# Side-chain swaps in a nanobody against a cyanobacterial DUF1496 protein

The site on this DUF1496 domain-containing protein from Cyanophyceae poses a mixed chemical problem. Its strands offer nonpolar and aromatic side chains, while its loops are rich in carboxylates, which are costly to bury without a partner.

Target sequence: MAHTRSLPELFLLIPLSLMLTSDAVRAKGFNHAQTFESSATTRLAQASSRDRGFVLPSKNIYCLVEAPEPEITYLRCEIVSGLNPMPPRPTQDPCELDWGGGLVLPQRGKAQPLCAGDTIRASYPTLNYGNTWKREGFTCQASTSGLTCTNTSGNKMFLSRKRWSVY

Starting nanobody (VHH): QVQLVESGGGLVQAGGSLRLSCAASGFISDRSIGWWYRQAPGKEREWVAAIILPLRITWYADSVKGRFTISRDNAKNTVYLQMNSLKPEDTAVYYCNVRDPDYSDDGDGYWGQGTQVTVSA

Co-folded model of the target and the binder:
């Protein structure tokens, strides 16, 4: 039966390892860390594991896979120069945080502009132009013209200093 | 303490629409995730939609994608589920849940009592 219910799923697994010790939030190998998130600052620190993110060579675009819940995984990309053009802030249920600093691509479905009061900028491995990065069902390719990322449902996002697109 | 109260359920013909509301009394953190779950008789509870409140990002189960929309009204401290193009298999008790994932390992957040949705052929 489905483990999509918040209660069981939350207990079952994620950050599994928190049956571990509360002090033992740490990376558990190069490409995968079983960590437990317990606060916003801790979540950002855990989610900023080098294996789950990258930065493009110009340091204008940063991306990180975040997974606050087992059923919720998304690729968050921030662009230092800001989205160009800046998307209009929604009139219904407007963003009460910083708007237009990046895009968020869920594992399935269309990307949308970022609404956030924090940042993912940190030390990550560089994704050099011409290379492909894959994690958690996301595939990103860096080029001198920008970054293209695709999710498991075939939706894409494109980020560059000059323009962005979601499709 | 936060109490969640669902409303808006009822009987509707297939193809119809309903809007569920989940009104919260009390403080909900700006890091919380709002969820809608449903449970049909004899079946396990399943999630149908989620919204990450600070990021305004939404998720949908495949069975409802394109038909249901989750949203939030911060001023009213309320999470909504707009259900369109309803089908008999959407018949269930719908539950609202709100939780902060940073406190999630030992807590399941807050749950409402549920609201019945019945979709007739």
């Amino acid at each position: 039966m489905a483990h999509t219910r918040s209660l069981p799923e939350l207990f079952l697994l994620i950050p599994l390892s928190l049956m571990l010790t509360s002090d033992a939030v740490r990376a558990k190998g190069f490409n995968h860390a079983q960590t437990f998130e317990s606060s916003a600052t801790t979540r950002l620190a855990q989610a900023s594991s080098r294996d789950r993110g990258f930065v493009l060579p110009s340091k204008n675009i940063y991306c990180l896979v975040e997974a606050p819940e087992p059923e919720i995984t998304y690729l968050r990309c921030e662009i230092v120069s800001g989205l160009n053009p800046m998307p209009p802030r929604p009139t219904q249920d407007p963003c009460e945080l910083d708007w237009g600093g990046g895009l968020v691509l869920p594992q399935r479905g269309k990307a949308q502009p970022l609404c956030a009061g924090d940042t993912i900028r940190a030390s990550y491995p560089t994704l050099n132009y011409g290379n492909t990065w894959k994690r958690e069902g996301f595939t990103c390719q860096a080029s001198t013209s920008g970054l293209t990322c695709t999710n498991t449902s075939g939706n894409k996002m494109f980020l560059s200093r000059k323009r962005w697109s979601v499709y | 303490q936060v109490q969640l109260v669902e409303s808006g359920g009822g009987l509707v013909q297939a193809g119809g629409s309903l809007r569920l509301s989940c009104a919260a009394s009390g403080f909900i953190s700006d890091r919380s995730i709002g969820w809608w779950y449903r449970q049909a008789p004899g079946k396990e509870r399943e999630w149908v939609a989620a919204i990450i409140l600070p990021l305004r990002i939404t998720w949908y189960a495949d069975s409802v994608k394109g038909r249901f929309t989750i949203s939030r009204d911060n001023a009213k401290n309320t999470v909504y589920l707009q259900m369109n193009s309803l089908k008999p298999e959407d018949t269930a008790v719908y539950y609202c849940n709100v939780r902060d994932p940073d406190y999630s390992d030992d807590g399941d957040g807050y749950w409402g009592q549920g609201t019945q949705v019945t979709v007739s052929a």

All structures and effects on binding here are computed predictions, not measurements. Numbering is sequential along each chain and follows no antibody scheme. Each mutant is made from the baseline, the best design so far, and compared with it.

At the start, the binder's CDR2 covers target Y74, V104 and P106, and CDR1 lies against target P68, E69 and I72. Binder R56 and R99 form salt bridges with target D93 and E69, respectively.

## I57F

I57F in CDR2 is predicted to be deleterious. Isoleucine rests against target V104, whereas the mutant cannot be placed reliably. The rigid ring may be too bulky here.

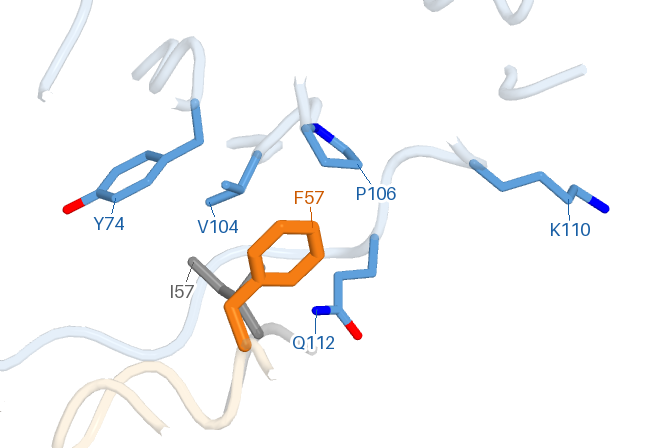
I57F, with the old side chain in gray, the new one in orange, and target Y74, V104, P106, K110 and Q112 in blue. Dashes in these pictures mark polar contacts in a single prediction; the discussion ignores those that don't recur across predictions.

## D105M

D105M in CDR3 is predicted to be neutral and is not kept. The binder shifts, but neither side chain makes a lasting target contact.

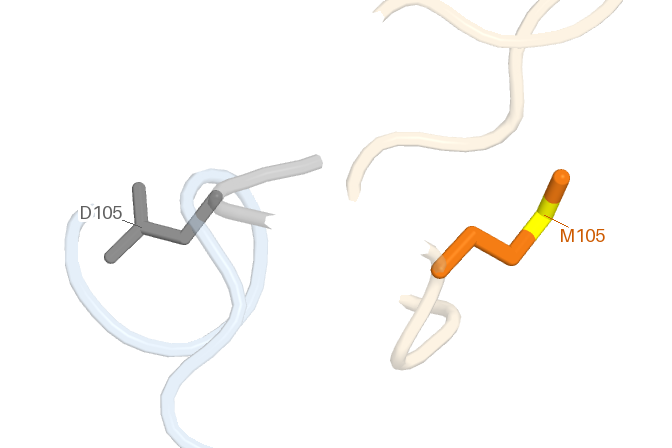
D105M, with the old binder overlaid on the new pose and no target residue close enough to draw.

## D105S

With D105S, predicted affinity stays about the same, so the baseline stands. The pose moves again, and serine also finds no steady partner, suggesting that this side chain matters little.

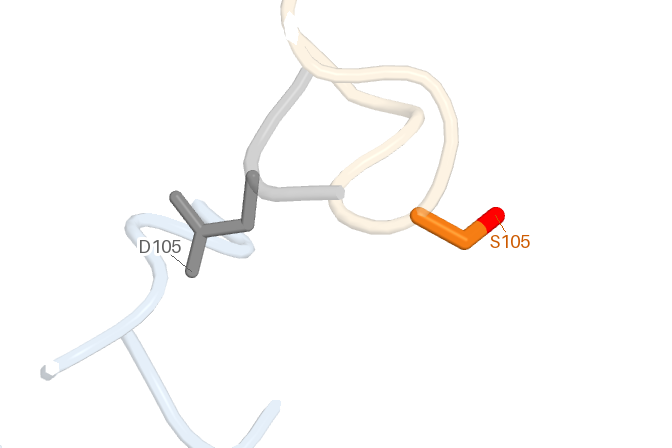
D105S, with the old binder overlaid on the new pose and no target residue in range.

## L55H and G107S

Pairing L55H in CDR2 with G107S in CDR3 leaves the modelled interaction about as strong, and neither is retained. Histidine keeps leucine's contact with target Y74, adds target V104 and hydrogen-bonds to the backbone of target C115. In the shifted pose, binder D30 meets target L97, while position 107 stays unengaged. Extra contacts evidently need not bring a predicted gain.

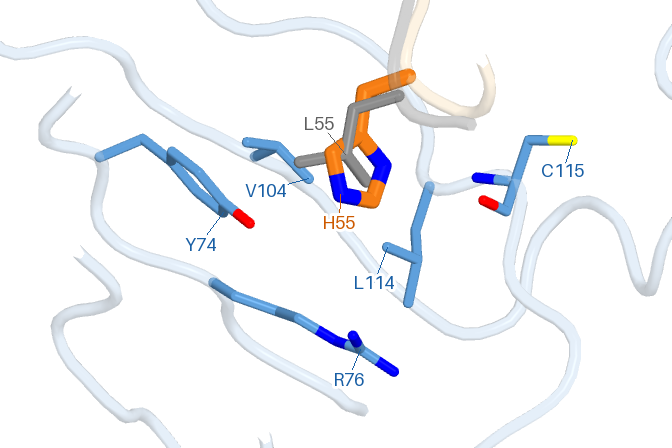
L55H near target Y74, V104 and C115, with the old binder overlaid on the new pose.

## A50I, R56T and N97I

The mutant with A50I and R56T in CDR2 and N97I in CDR3 is predicted to bind far worse, and has no dependable pose. In the baseline, A50 grazes target I72, N97 has no steady partner, and R56 holds target D93 and the backbone of target P94. Threonine lacks arginine's charge and reach, a plausible cause, though the other swaps could also be responsible.

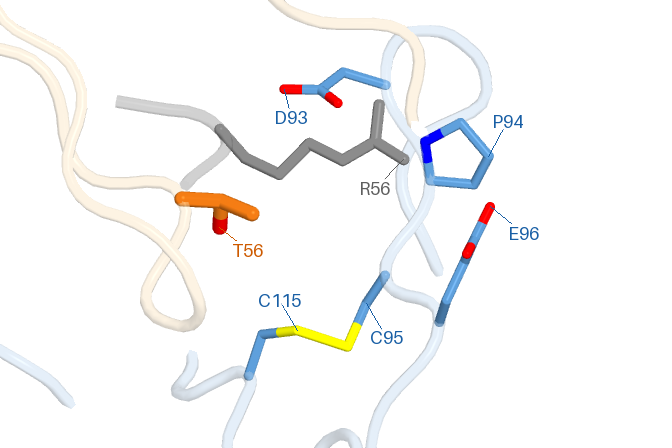
R56T beside target D93, P94, C95, E96 and C115.

## D102N and D105V

Together, D102N and D105V are expected neither to help nor to hurt, and the baseline stays. The pose shifts, but neither CDR3 position engages the target before or after. Simply removing negative charge here seems to offer little, despite the acidic site.

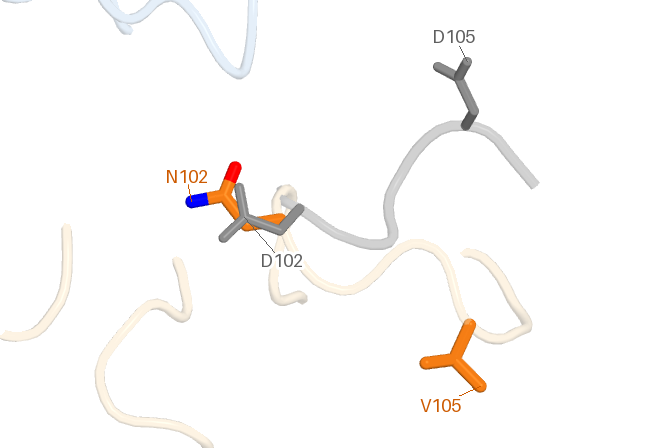
D102N and D105V, with the old binder overlaid on the new pose and no target residue nearby.

## G34M

Predicted affinity increases with G34M in CDR1, which enters the baseline. Neither residue has a steady target contact, so the effect is probably indirect. Methionine may restrict the backbone between the contact residues I33 and W35. The pose adjusts, and binder R56 gains a backbone hydrogen bond to target Q112.

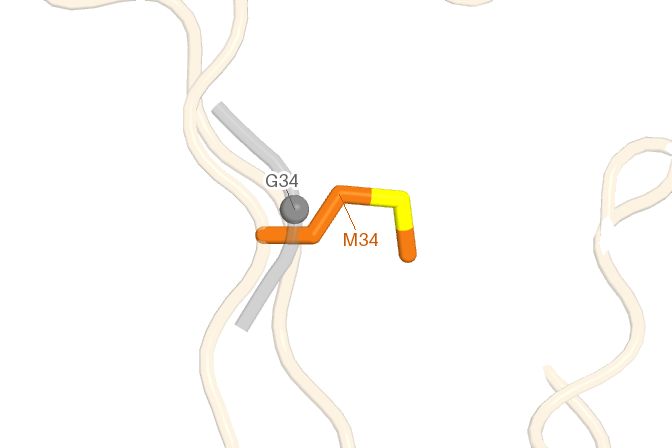
G34M, with no target residue close enough to draw.

## P101N

P101N in CDR3 is expected to hurt. Both residues touch target P68, and binder D62 gains a salt bridge to target R108, so the contacts do not explain the decline. A small polar amide may be a poorer match for the target's nonpolar proline ring.

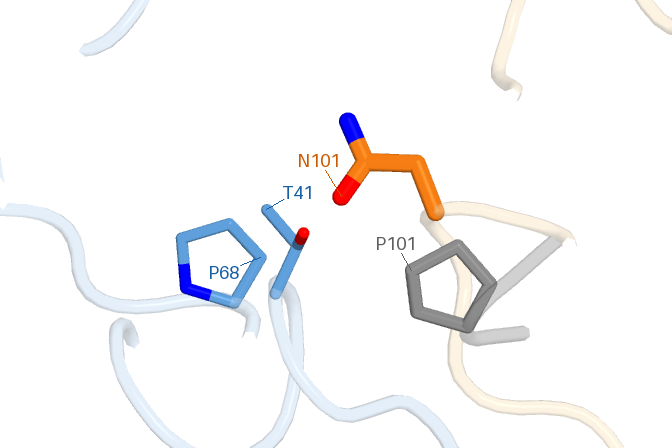
P101N near target T41 and P68, with the old binder overlaid on the new pose.

## G107S

On its own, G107S is predicted to be neutral and is left out. This CDR3 position still has no steady partner, although a shift brings binder L55 against target V104.

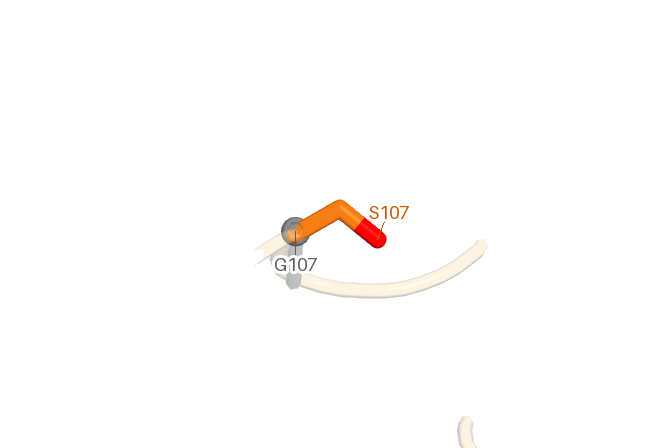
G107S, with the old binder overlaid on the new pose and no target residue in range.

## R56P and R99A

With R56P in CDR2 and R99A in CDR3, the modelled interaction gets much weaker, and no reliable pose emerges. Baseline R56 pairs with target D93, touches target C95 and makes backbone-mediated hydrogen bonds with target D93, P94 and Q112. Binder R99 pairs with target E69. Neither replacement can form a salt bridge, and proline may also distort CDR2, but their effects cannot be separated.

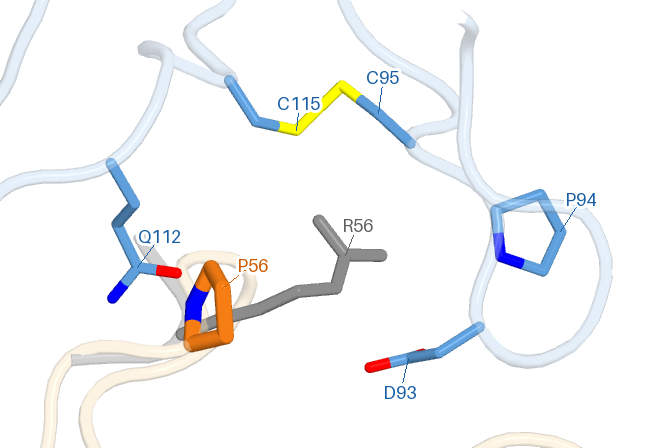
R56P near target D93, P94, C95 and Q112, with the mutant overlaid on the earlier pose.

## P101Y

P101Y in CDR3 is predicted to be beneficial and joins the baseline. Tyrosine keeps the contact with target P68, and aromatic faces often stack well on proline, which could explain why it fares better than asparagine. Binder I52 loses its contacts with target I72 and Y74. Binder D62 gains a salt bridge to target R108, but it does so with P101N too, making that an unlikely explanation.

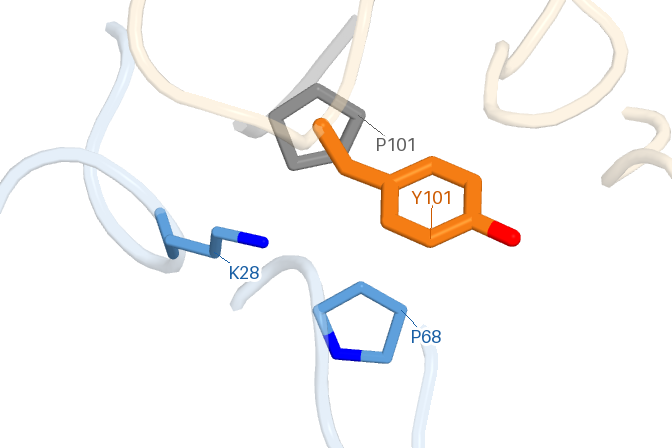
P101Y near target K28 and P68, with the old binder overlaid on the new pose.

## I57L and G107R

Combining I57L in CDR2 with G107R in CDR3 makes the modelled interaction stronger, and both carry forward. Leucine keeps isoleucine's contacts with target V104 and Q112 and extends to target Y74 and P106. Position 107 remains unengaged.

Elsewhere, binder I52 regains target Y74, P54 meets target C115, and L55 gains a backbone hydrogen bond to target Q112, while the D62 salt bridge disappears. Leucine's shape plausibly fits the strands better, but the added positive charge may also contribute.

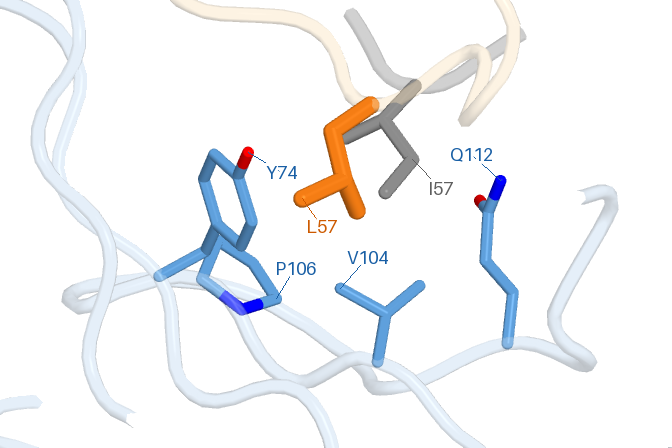
I57L among target Y74, V104, P106 and Q112.

## L55I

Predicted affinity decreases sharply with L55I in CDR2. Leucine touches target Y74 and has a backbone hydrogen bond to target Q112. Isoleucine contacts target Y74, V104 and L114, but in a different pose and without that bond. Branching next to the backbone may disturb the fit in this baseline.

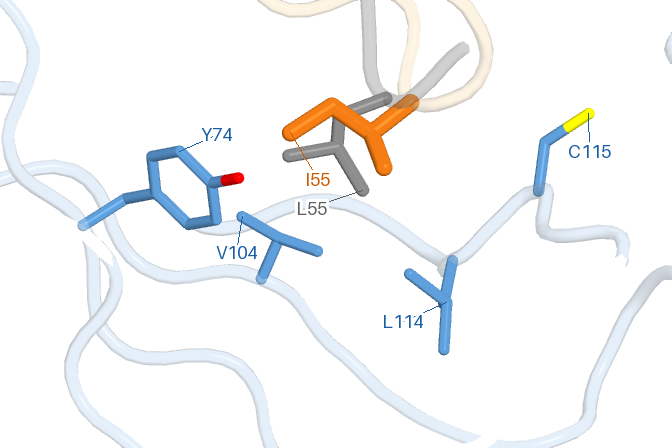
L55I among target Y74, V104, L114 and C115.

## W35H and R56H

W35H in CDR1 plus R56H in CDR2 is predicted to be strongly deleterious. Tryptophan spans target E69, E71 and I72, whereas H35 keeps only E69, with a hydrogen bond. H56 still touches and hydrogen-bonds to target D93, but loses arginine's bond to its backbone. The pose shifts, bringing binder L55 to target V104. Reduced coverage, reduced reach or both may be responsible.

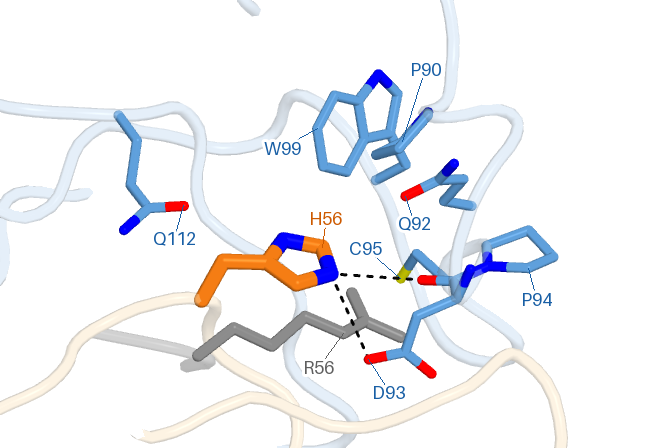
R56H near target Q92, D93, P94 and C95.

## A50F

A50F in CDR2 is expected to hurt badly. Alanine only brushes target I72, and the mutant has no trustworthy pose. Light contact need not mean spare room: crowding would fit both this result and the earlier mutant containing A50I.

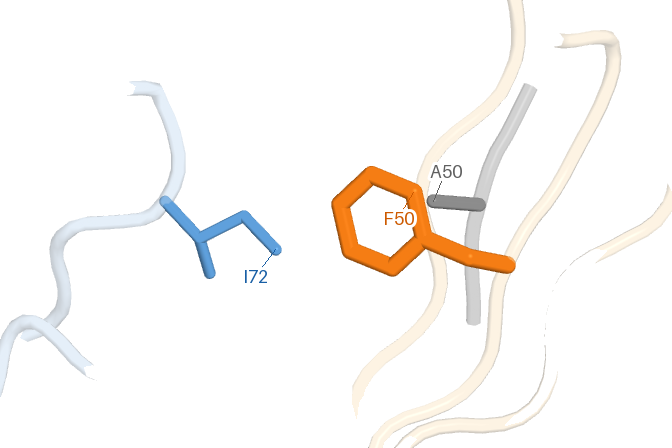
A50F beside target I72.

## L55I, D105G and D106R

The mutant with L55I in CDR2 and D105G and D106R in CDR3 is predicted to bind better and becomes the baseline. Where D106 has no steady partner, R106 forms a salt bridge with target E69. Position 105 remains unengaged. In the shifted pose, I55 keeps target Y74, adds target V104 and preserves the backbone hydrogen bond to target Q112.

Since L55I alone is predicted to hurt badly, the CDR3 swaps appear to compensate for it or change how it fits. The new salt bridge is a likely contributor, perhaps aided by glycine's flexibility.

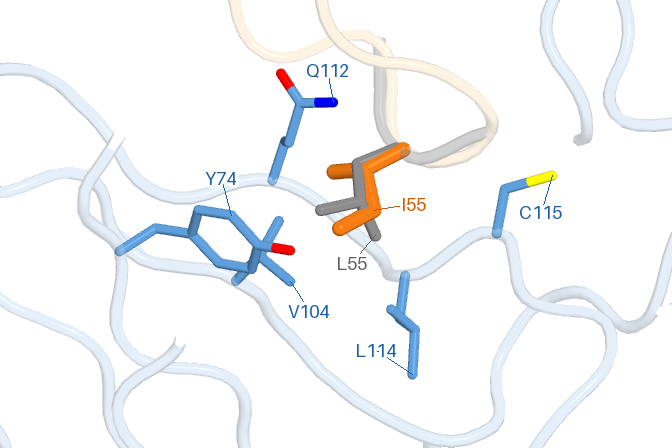
L55I near target Y74, V104 and Q112, with the old binder overlaid on the new pose.

## R106F

R106F in CDR3 makes the modelled interaction far weaker. The salt bridge to target E69 gives way to contact with target P68. As the pose shifts, framework R72 loses its salt bridge to target D93, and binder P54 leaves target C115. New contacts from binder I33, R56 and N74 to target P68, C115 and E96, respectively, do not compensate. This supports a role for positive charge at 106.

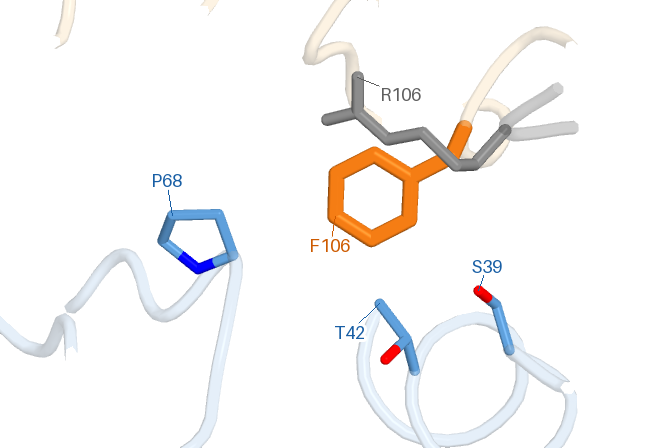
R106F near target S39, T42 and P68, with the old binder overlaid on the new pose.

## G34M, L55I, I57L, P101Y, D105G, D106R and G107R together

The best design carries these seven swaps. Its interface is confidently modelled, and it is predicted to bind far better than the starting nanobody.

Final sequence: QVQLVESGGGLVQAGGSLRLSCAASGFISDRSIMWWYRQAPGKEREWVAAIILPIRLTWYADSVKGRFTISRDNAKNTVYLQMNSLKPEDTAVYYCNVRDYDYSGRRDGYWGQGTQVTVSA

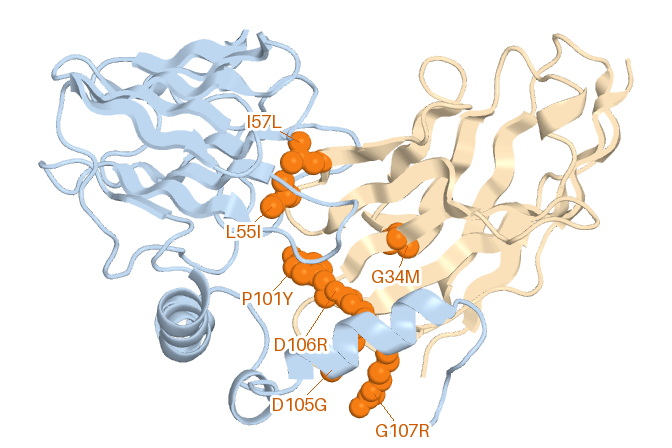
The final complex, with the target in pale blue, the binder in pale orange and side chains that differ from the start as orange spheres.

For this target, the predictions favor arginines that reach specific loop carboxylates: binder R99 and R106 for target E69, R56 and R72 for target D93, and R31 for target D118. Of these, only R106 is swapped alone. Merely removing the acids at binder 102 and 105 appears neutral.

They also favor closely fitted aliphatic side chains in CDR2, with I52, I55 and L57 over the patch formed by target Y74, V104 and P106. Aromatics suit the neighboring loop, with Y101 against target P68 and W35, W47 and W59 around target E71 and I72. Methionine is preferred to glycine at binder 34, apparently for indirect reasons.

The predictions argue against phenylalanine at binder 50, 57 or 106, asparagine at 101, and L55I without its accompanying CDR3 swaps. Replacing R56 also looks risky, since every mutant lacking it is predicted to bind far worse, although each carries other swaps too.